A binder for this site on a bacterial N-acetyltransferase faced a problem of mixed chemistry. Acidic loop residues lay beside a helix whose few nonpolar side chains were interspersed with charged ones, so a single surface had to accommodate both charge and grease.

The target sequence was: MPNPLTQVTLRGNRVRLEPLSLDHVDGLRLAAADSRETFRYTWVPEPNEADVVRYIESALSAHAAGTALPFATIRTDTETVVGTTRFMSAEYWMSPDGKPSDSMRPNAIEIGSTWLAASAQRTFVNTEAKLLMMSYAFEQLDVDRLFFKTDARNVASRANIERVGAKFEGILRHNMYSSDGANDGYRDSAYYSLLHDEWPAAKVSLLARLRD

The starting design, a helical minibinder, was: MSEEEEKEVQERFERFKQRFQALVEELKAKGVSPQDIEEFNSLFREFDEDLQNALEQRHRRSPERIRRYLERLFEVWWEELQELAEEFLEKAR

Folding the sequences together gives this model.
Amino acid sequence: MPNPLTQVTLRGNRVRLEPLSLDHVDGLRLAAADSRETFRYTWVPEPNEADVVRYIESALSAHAAGTALPFATIRTDTETVVGTTRFMSAEYWMSPDGKPSDSMRPNAIEIGSTWLAASAQRTFVNTEAKLLMMSYAFEQLDVDRLFFKTDARNVASRANIERVGAKFEGILRHNMYSSDGANDGYRDSAYYSLLHDEWPAAKVSLLARLRD
Amino acid sequence: MSEEEEKEVQERFERFKQRFQALVEELKAKGVSPQDIEEFNSLFREFDEDLQNALEQRHRRSPERIRRYLERLFEVWWEELQELAEEFLEKAR
Repeated sequence: MPNPLTQVTLRGNRVRLEPLSLDHVDGLRLAAADSRETFRYTWVPEPNEADVVRYIESALSAHAAGTALPFATIRTDTETVVGTTRFMSAEYWMSPDGKPSDSMRPNAIEIGSTWLAASAQRTFVNTEAKLLMMSYAFEQLDVDRLFFKTDARNVASRANIERVGAKFEGILRHNMYSSDGANDGYRDSAYYSLLHDEWPAAKVSLLARLRD
Repeated sequence: MSEEEEKEVQERFERFKQRFQALVEELKAKGVSPQDIEEFNSLFREFDEDLQNALEQRHRRSPERIRRYLERLFEVWWEELQELAEEFLEKAR
């Protein structure tokens, strides 16, 4: 089957999301080196060429499999790669009549695997990146459901997800391995979602935050 | 959506646009900066793009869901435009 998650560049005022590629190795290496203390809850490659190449190649493999669409996150004022994010966990639902869907678009998709250089955290970058991705998901892919997950202990990430208008769904126990080895090596993940008809209000709220 | 319903949406958009243009002229008359006026115009362009995209994709969902979505677009965006206009008027005092 053709890959339904076709590569695209998402362009905002101060942030651009480019399809992730090996051209971003040096930029991601520097972003990963900026400060390691902020990556407690996130799988971030060690800031050397080999580990960053493996990270990018793993993301590109998931894209080739049709389950992810990874991006490099770029500040346009400096043309600096400051991190990465991706669409992932794409779901294609069976139609109610049991017939195979001919749809090339996912019904549900996740935004995840997001990390930013420490210097780009707590700036407009994450908010604008979310605006770009959520706009694409709801306005171009026409998904029914967009979702997010994060370590249940990650209070900052949970607050950020709530600020984009997503609603809490629950905590999945032992959802994956923890990135810091805590909780006997397991991560309990908090899940949040936003539905298609909730997007107009969420979009306006994100735009208002970018003005401030 | 029927041809009649599409005409009704277009008429509502024209009324929205007329109200928007009147608000722009009020902001100019009250001394709001050209930079803030351009920001205000940019917000209207974003709404216009969202409306056109929703109309282009109208056949992907039931007519009831499309009507509800369009109503939400008109309501949410007008509220935001009014709020921003009030903010700019306060700034210009």

All structures were computed, and the effect of each swap was inferred from the modelled interface rather than measured. The binder had 93 residues, so every residue numbered above 100 here belongs to the target. Each mutant was made from the working design, the best so far, and compared with it.

The first mutant carried Tyr69Asp. The tyrosine, in the binder's third helix, had rested against the target's His196, Asp197 and Pro200. As long as this swap was included, the binder was predicted to fall far short of the working design. No reliable docking emerged. Aspartate probably both removed a broad packing surface and brought negative charge too near Asp197.

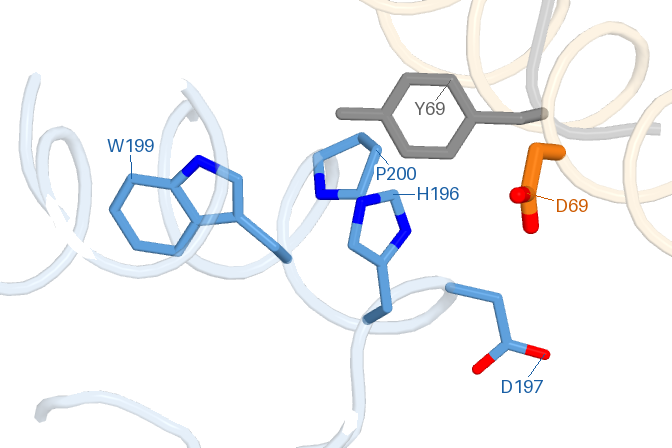
Tyr69Asp near target His196, Asp197, Trp199 and Pro200, with the old side chain gray, the new one orange and the target's residues blue. Here and below, any dashes link polar atoms that lie close in one sampled model; the text goes by what most predictions agree on, which may be fewer bonds.

The next mutant combined Asp50Asn and Leu73Val. Asp50, in the second helix, had formed a salt bridge with Lys203 while lying near the like charge of Glu139; Leu73 had touched Pro200. When these swaps were introduced, predicted binding was essentially unchanged, and they were not kept. Val73 still reached Pro200, and Asn50 lay against Glu139. Losing an attraction and a repulsion together may have evened out.

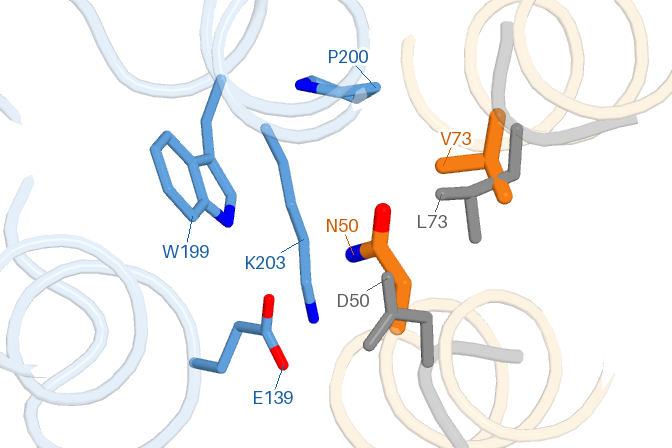
Asp50Asn and Leu73Val near target Glu139, Trp199, Pro200 and Lys203.

Glu46Asp, Tyr69Ser and Val76Ile were then made together. Glu46 had paired with Lys203, Tyr69 had covered the patch around His196, and Val76 had touched Ala201 and Val204. According to the prediction, this mutant bound far worse than the working design. It found no convincing position on the target. Loss of the tyrosine ring was a plausible cause, though the other swaps could have contributed.

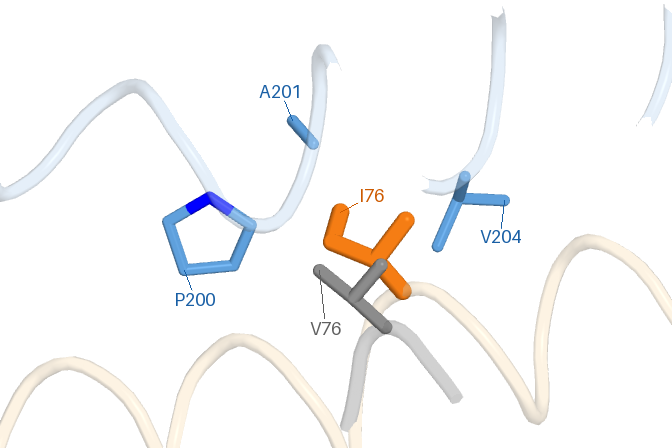
Val76Ile near target Pro200, Ala201 and Val204.

Arg60Glu and Arg61Leu altered the end of the second helix and the following loop. Arg60 had formed a salt bridge with Asp142. Arg61 had paired with Asp142 and Asp144, hydrogen-bonded to the backbone of Asp142 and Val143, and leaned on His196. The predicted effect was strongly unfavorable. The binder shifted, Glu60 made no lasting contact, and Leu61 only grazed Arg105. Binder Arg65 reached Asp142 instead, but apparently could not make up for the cations removed from this acidic loop.

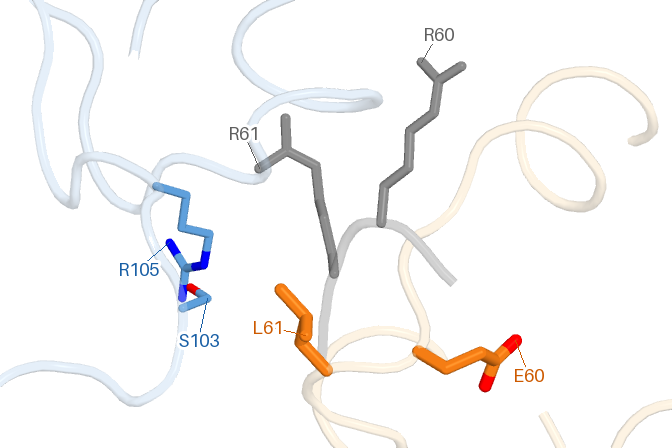
Arg60Glu and Arg61Leu near target Ser103 and Arg105, with the old binder laid onto the new pose.

Tyr69Arg put a long cation in place of the ring that lay on His196, Asp197 and Pro200. If this swap was made, predicted binding went down. Arginine hydrogen-bonded to His196 and still touched both it and Pro200, but no longer lay against Asp197. A flexible chain was probably a poorer cover for this patch than a flat ring.

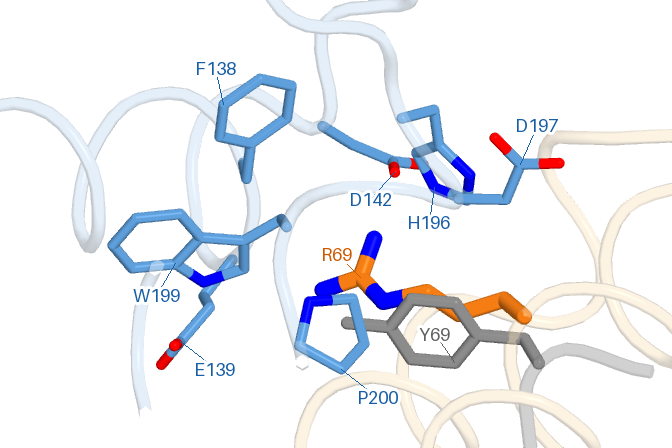
Tyr69Arg with target residues including His196, Asp197, Trp199 and Pro200.

Another mutant joined Glu46Asp, Tyr69Glu and Arg72Lys. Glu46 had been paired with Lys203, while Tyr69 and Arg72 had both touched Pro200. With these swaps included, the binder was expected to underperform the working design by a wide margin. Its placement became uncertain. An acid at position 69 recalled the first mutant, although the three effects could not be separated.

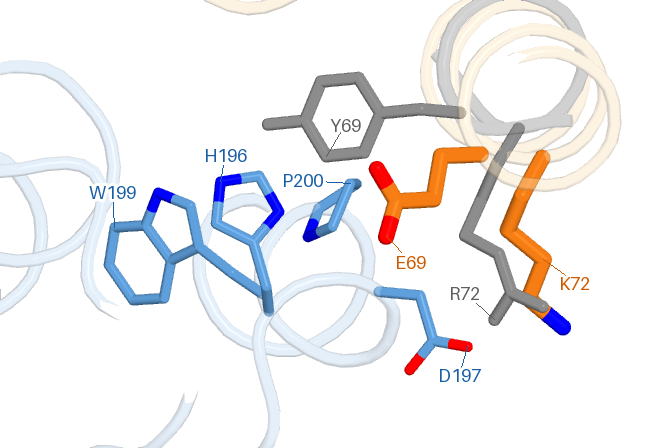
Tyr69Glu and Arg72Lys near target His196, Asp197, Trp199 and Pro200.

Asp50Glu lengthened the acid lying between Lys203 and Glu139 by one methylene group. When it was introduced, modelled binding stayed about the same, so the aspartate remained. Glutamate preserved both the salt bridge and the nearby repulsion. Binder Glu46 switched from Lys203 to Arg211, suggesting that these flexible charges could trade partners at little cost.

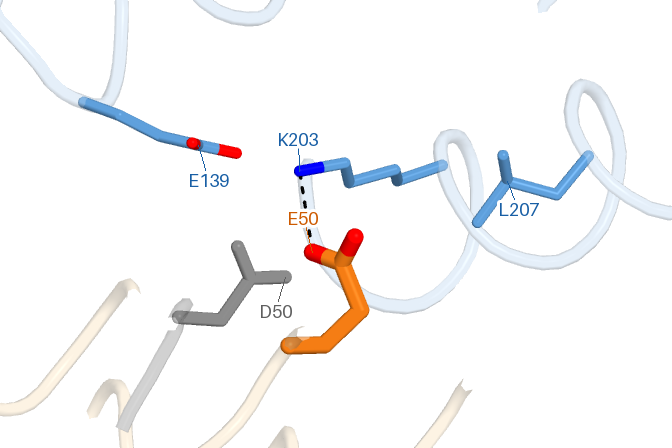
Asp50Glu near target Glu139, Lys203 and Leu207.

Trp77Tyr reduced an aromatic side chain in the third helix that had touched Lys203, Val204 and Leu207. According to the prediction, this mutant bound better, and it became the working design. Tyrosine touched only Val204, while binder Glu46 settled against Leu207 and Glu39 formed a salt bridge with Arg211. The smaller ring may have let its neighbors fit more comfortably.

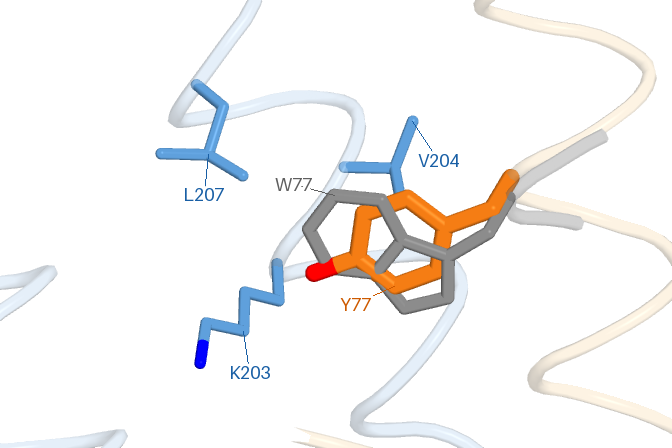
Trp77Tyr near target Lys203, Val204 and Leu207.

Leu43Ile, Arg61Ala and Arg68Leu came next. Leu43 had skimmed Leu207 and Arg211, Arg61 had gripped the acidic loop, and Arg68 had paired with Asp197. Their joint effect on predicted binding was very unfavorable. Ile43 touched Arg211 and Leu68 touched Asp197, but Ala61 lost hold of the target, and Arg65 again turned to Asp142. The loss of Arg61's polar network was a likely cause, though Arg68's salt bridge had gone too.

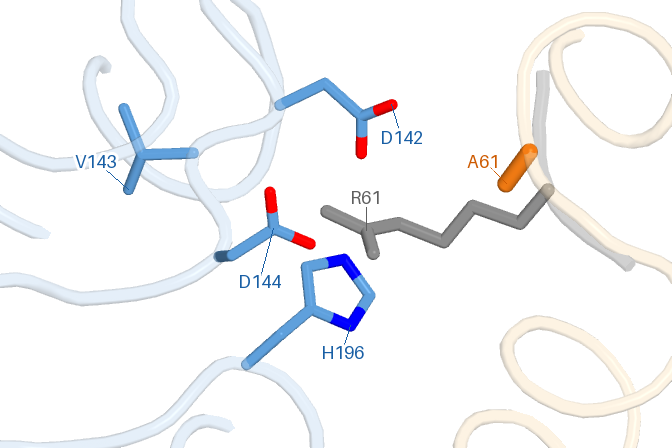
Arg61Ala near target Asp142, Val143, Asp144 and His196.

Leu84Glu placed an acid in the third helix where leucine had lain against Arg211. If this swap was made, computed binding dropped. Glutamate kept the contact and added a salt bridge, so the contacts alone did not explain the result. An exposed ion pair may not have repaid the loss of leucine's nonpolar surface.

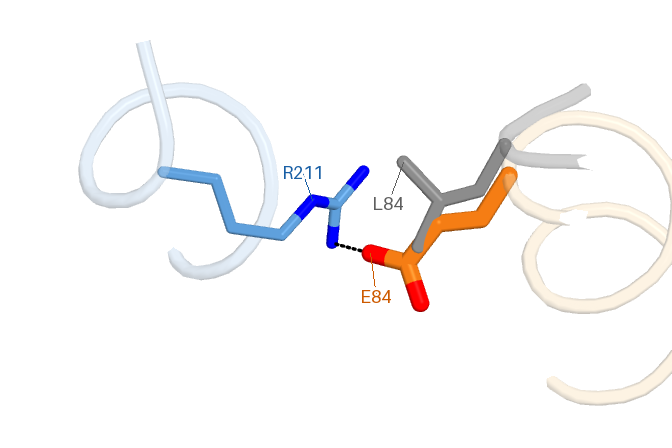
Leu84Glu beside target Arg211.

Asp50Trp was paired with Arg68Lys. The old residues had formed salt bridges with Lys203 and Asp197, respectively. As long as these swaps were present, the binder was predicted to trail the working design badly. Tryptophan spread over Glu139, Trp199 and Lys203, while Lys68 had no stable partner. The binder moved, separating Glu39 from Arg211 and Glu46 from Leu207. The bulky indole may have forced that movement, but it was not tested alone.

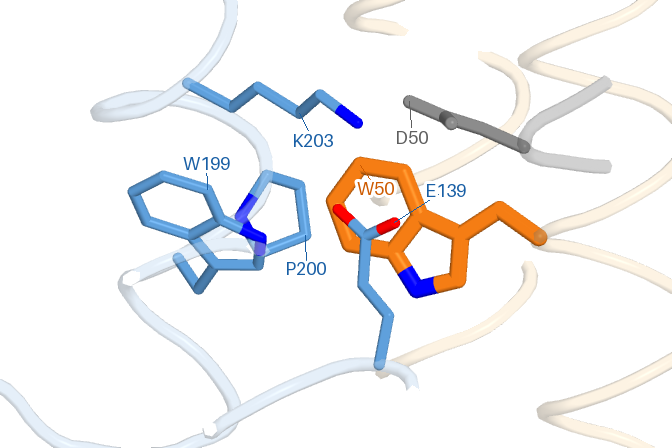
Asp50Trp near target Glu139, Trp199, Pro200 and Lys203.

Tyr69Arg was then made in the design containing Tyr77, where Tyr69 still lay on His196, Asp197 and Pro200. When it was introduced, predicted binding was again weakened. Arginine hydrogen-bonded to both the side chain and the backbone of His196 and touched Pro200. Even the additional hydrogen bonding did not seem to replace the ring's packing.

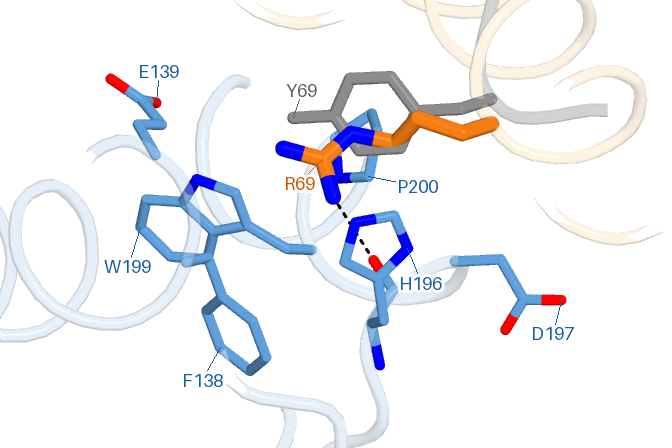
Tyr69Arg with target residues including Glu139, His196, Asp197 and Pro200.

Glu39Asp, Arg72Lys and Val76Ala each trimmed a side chain. Glu39 had paired with Arg211, Arg72 had touched Pro200, and Val76 had met Pro200, Ala201 and Val204. According to the prediction, this mutant bound better than the working design, and all three swaps were carried forward. Asp39 only brushed Arg211, Lys72 stayed on Pro200, and Ala76 kept Pro200 and Ala201. Smaller side chains may have eased the helices together, but the contacts showed no clear gain, and no single swap could be credited.

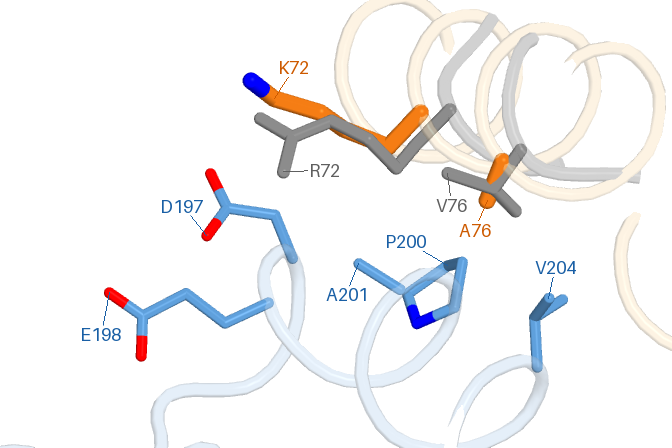
Val76Ala and Arg72Lys with target residues including Asp197, Pro200, Ala201 and Val204.

Leu43Phe enlarged a residue in the second helix that had only glancing contact with Leu207 and Arg211. The predicted effect was neutral, and the leucine stayed. Phenylalanine merely grazed Arg211, so this position was probably too peripheral for the ring to matter.

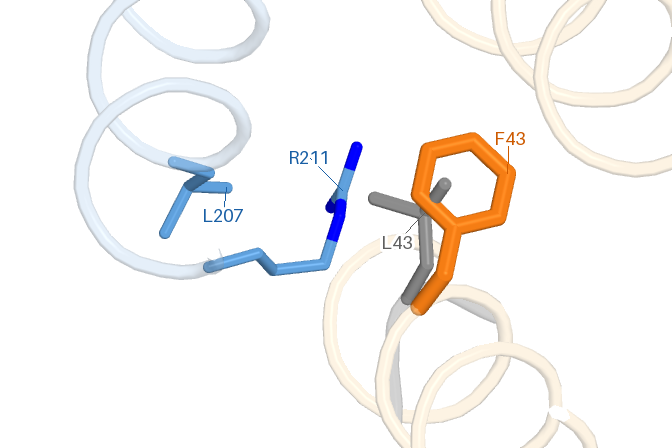
Leu43Phe near target Leu207 and Arg211.

Tyr69Glu was next combined with Ala76Met. The tyrosine had been resting on His196 and Pro200, and the alanine on Pro200 and Ala201. If these swaps were made, predicted binding fell steeply. No dependable complex was obtained. The acid at position 69 could have been enough, leaving the effect of methionine unresolved.

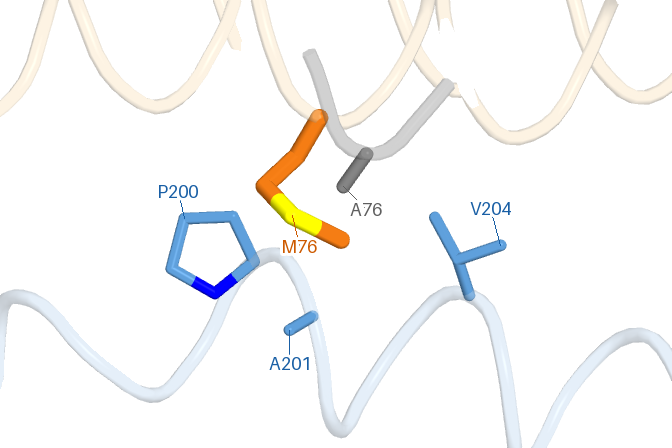
Ala76Met near target Pro200, Ala201 and Val204.

Glu46Tyr and Glu49Ala removed two acids from the second helix. Glu46 by then touched only Leu207, and Glu49 had no consistent target contact. As long as these swaps were included, the binder was predicted to outbind the working design, and it took that design's place. Tyr46 lay against both Lys203 and Leu207, while Ala49 remained away from the target. A ring plausibly suited the leucine and the lysine's hydrocarbon stem, although removing the charge at position 49 might also have helped.

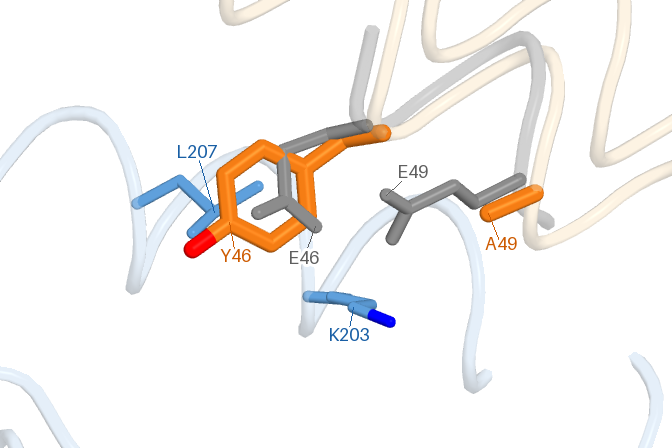
Glu46Tyr and Glu49Ala near target Lys203 and Leu207.

Arg60Tyr, Tyr69Leu and Leu73Val were made together. Arg60 had touched Asp142 near the like charge of Arg105, Tyr69 had covered His196 and Pro200, and Leu73 had met Pro200. When these swaps were introduced, predicted binding was greatly weakened. Leu69 and Val73 kept the same partners, but Tyr60 hardly reached the loop, and binder Asn53 and Gln57 lost their hydrogen bonds to the backbone of Glu139. Leu73Val had been tolerated in an earlier pair, which made the other two swaps the likelier causes.

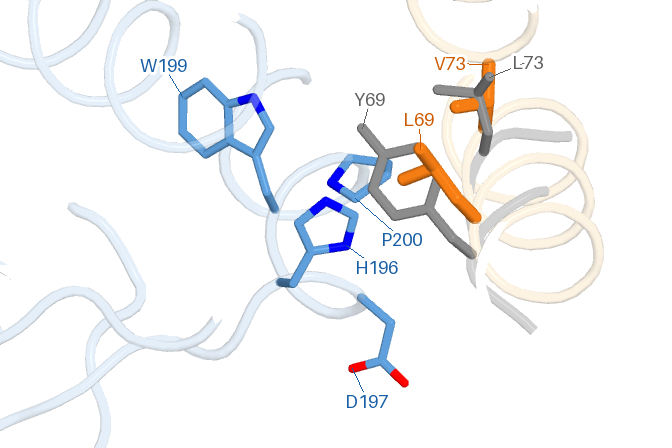
Tyr69Leu and Leu73Val near target His196, Asp197, Trp199 and Pro200.

The best design therefore carried Glu39Asp, Glu46Tyr, Glu49Ala, Arg72Lys, Val76Ala and Trp77Tyr. It was predicted to bind far better than the starting design, with a confidently modelled interface.

Its sequence was: MSEEEEKEVQERFERFKQRFQALVEELKAKGVSPQDIEDFNSLFRYFDADLQNALEQRHRRSPERIRRYLEKLFEAYWEELQELAEEFLEKAR

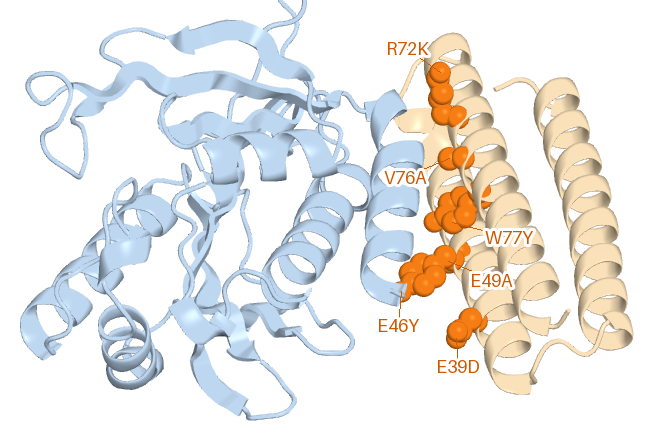
The whole final complex, with the target pale blue, the binder pale orange and the side chains that differ from the start as orange spheres.

The predictions favored a tyrosine at binder position 69, covering the target's His196 and Pro200. Every mutant lacking it fared worse, and those with an acid there lost their docking. They also favored keeping Arg61 against the acidic loop at Asp142 and Asp144, with Arg60 beside it, although neither was changed alone. Asn53 and Gln57 supplied hydrogen bonds to the backbone of Glu139.

Along the target's helix, the predictions favored tyrosine over tryptophan at position 77, against Val204, and leucine over glutamate at 84, against Arg211, which Glu80 already engaged. With less certainty, since they arrived with other swaps, they favored a tyrosine at 46 over Lys203 and Leu207, and a small residue at 76 beside Pro200 and Ala201. Position 50 tolerated modest polar side chains, whereas great bulk there was suspect. The changes to avoid were stripping cations from the acidic loop and giving up well-fitted packing for an extra hydrogen bond or salt bridge.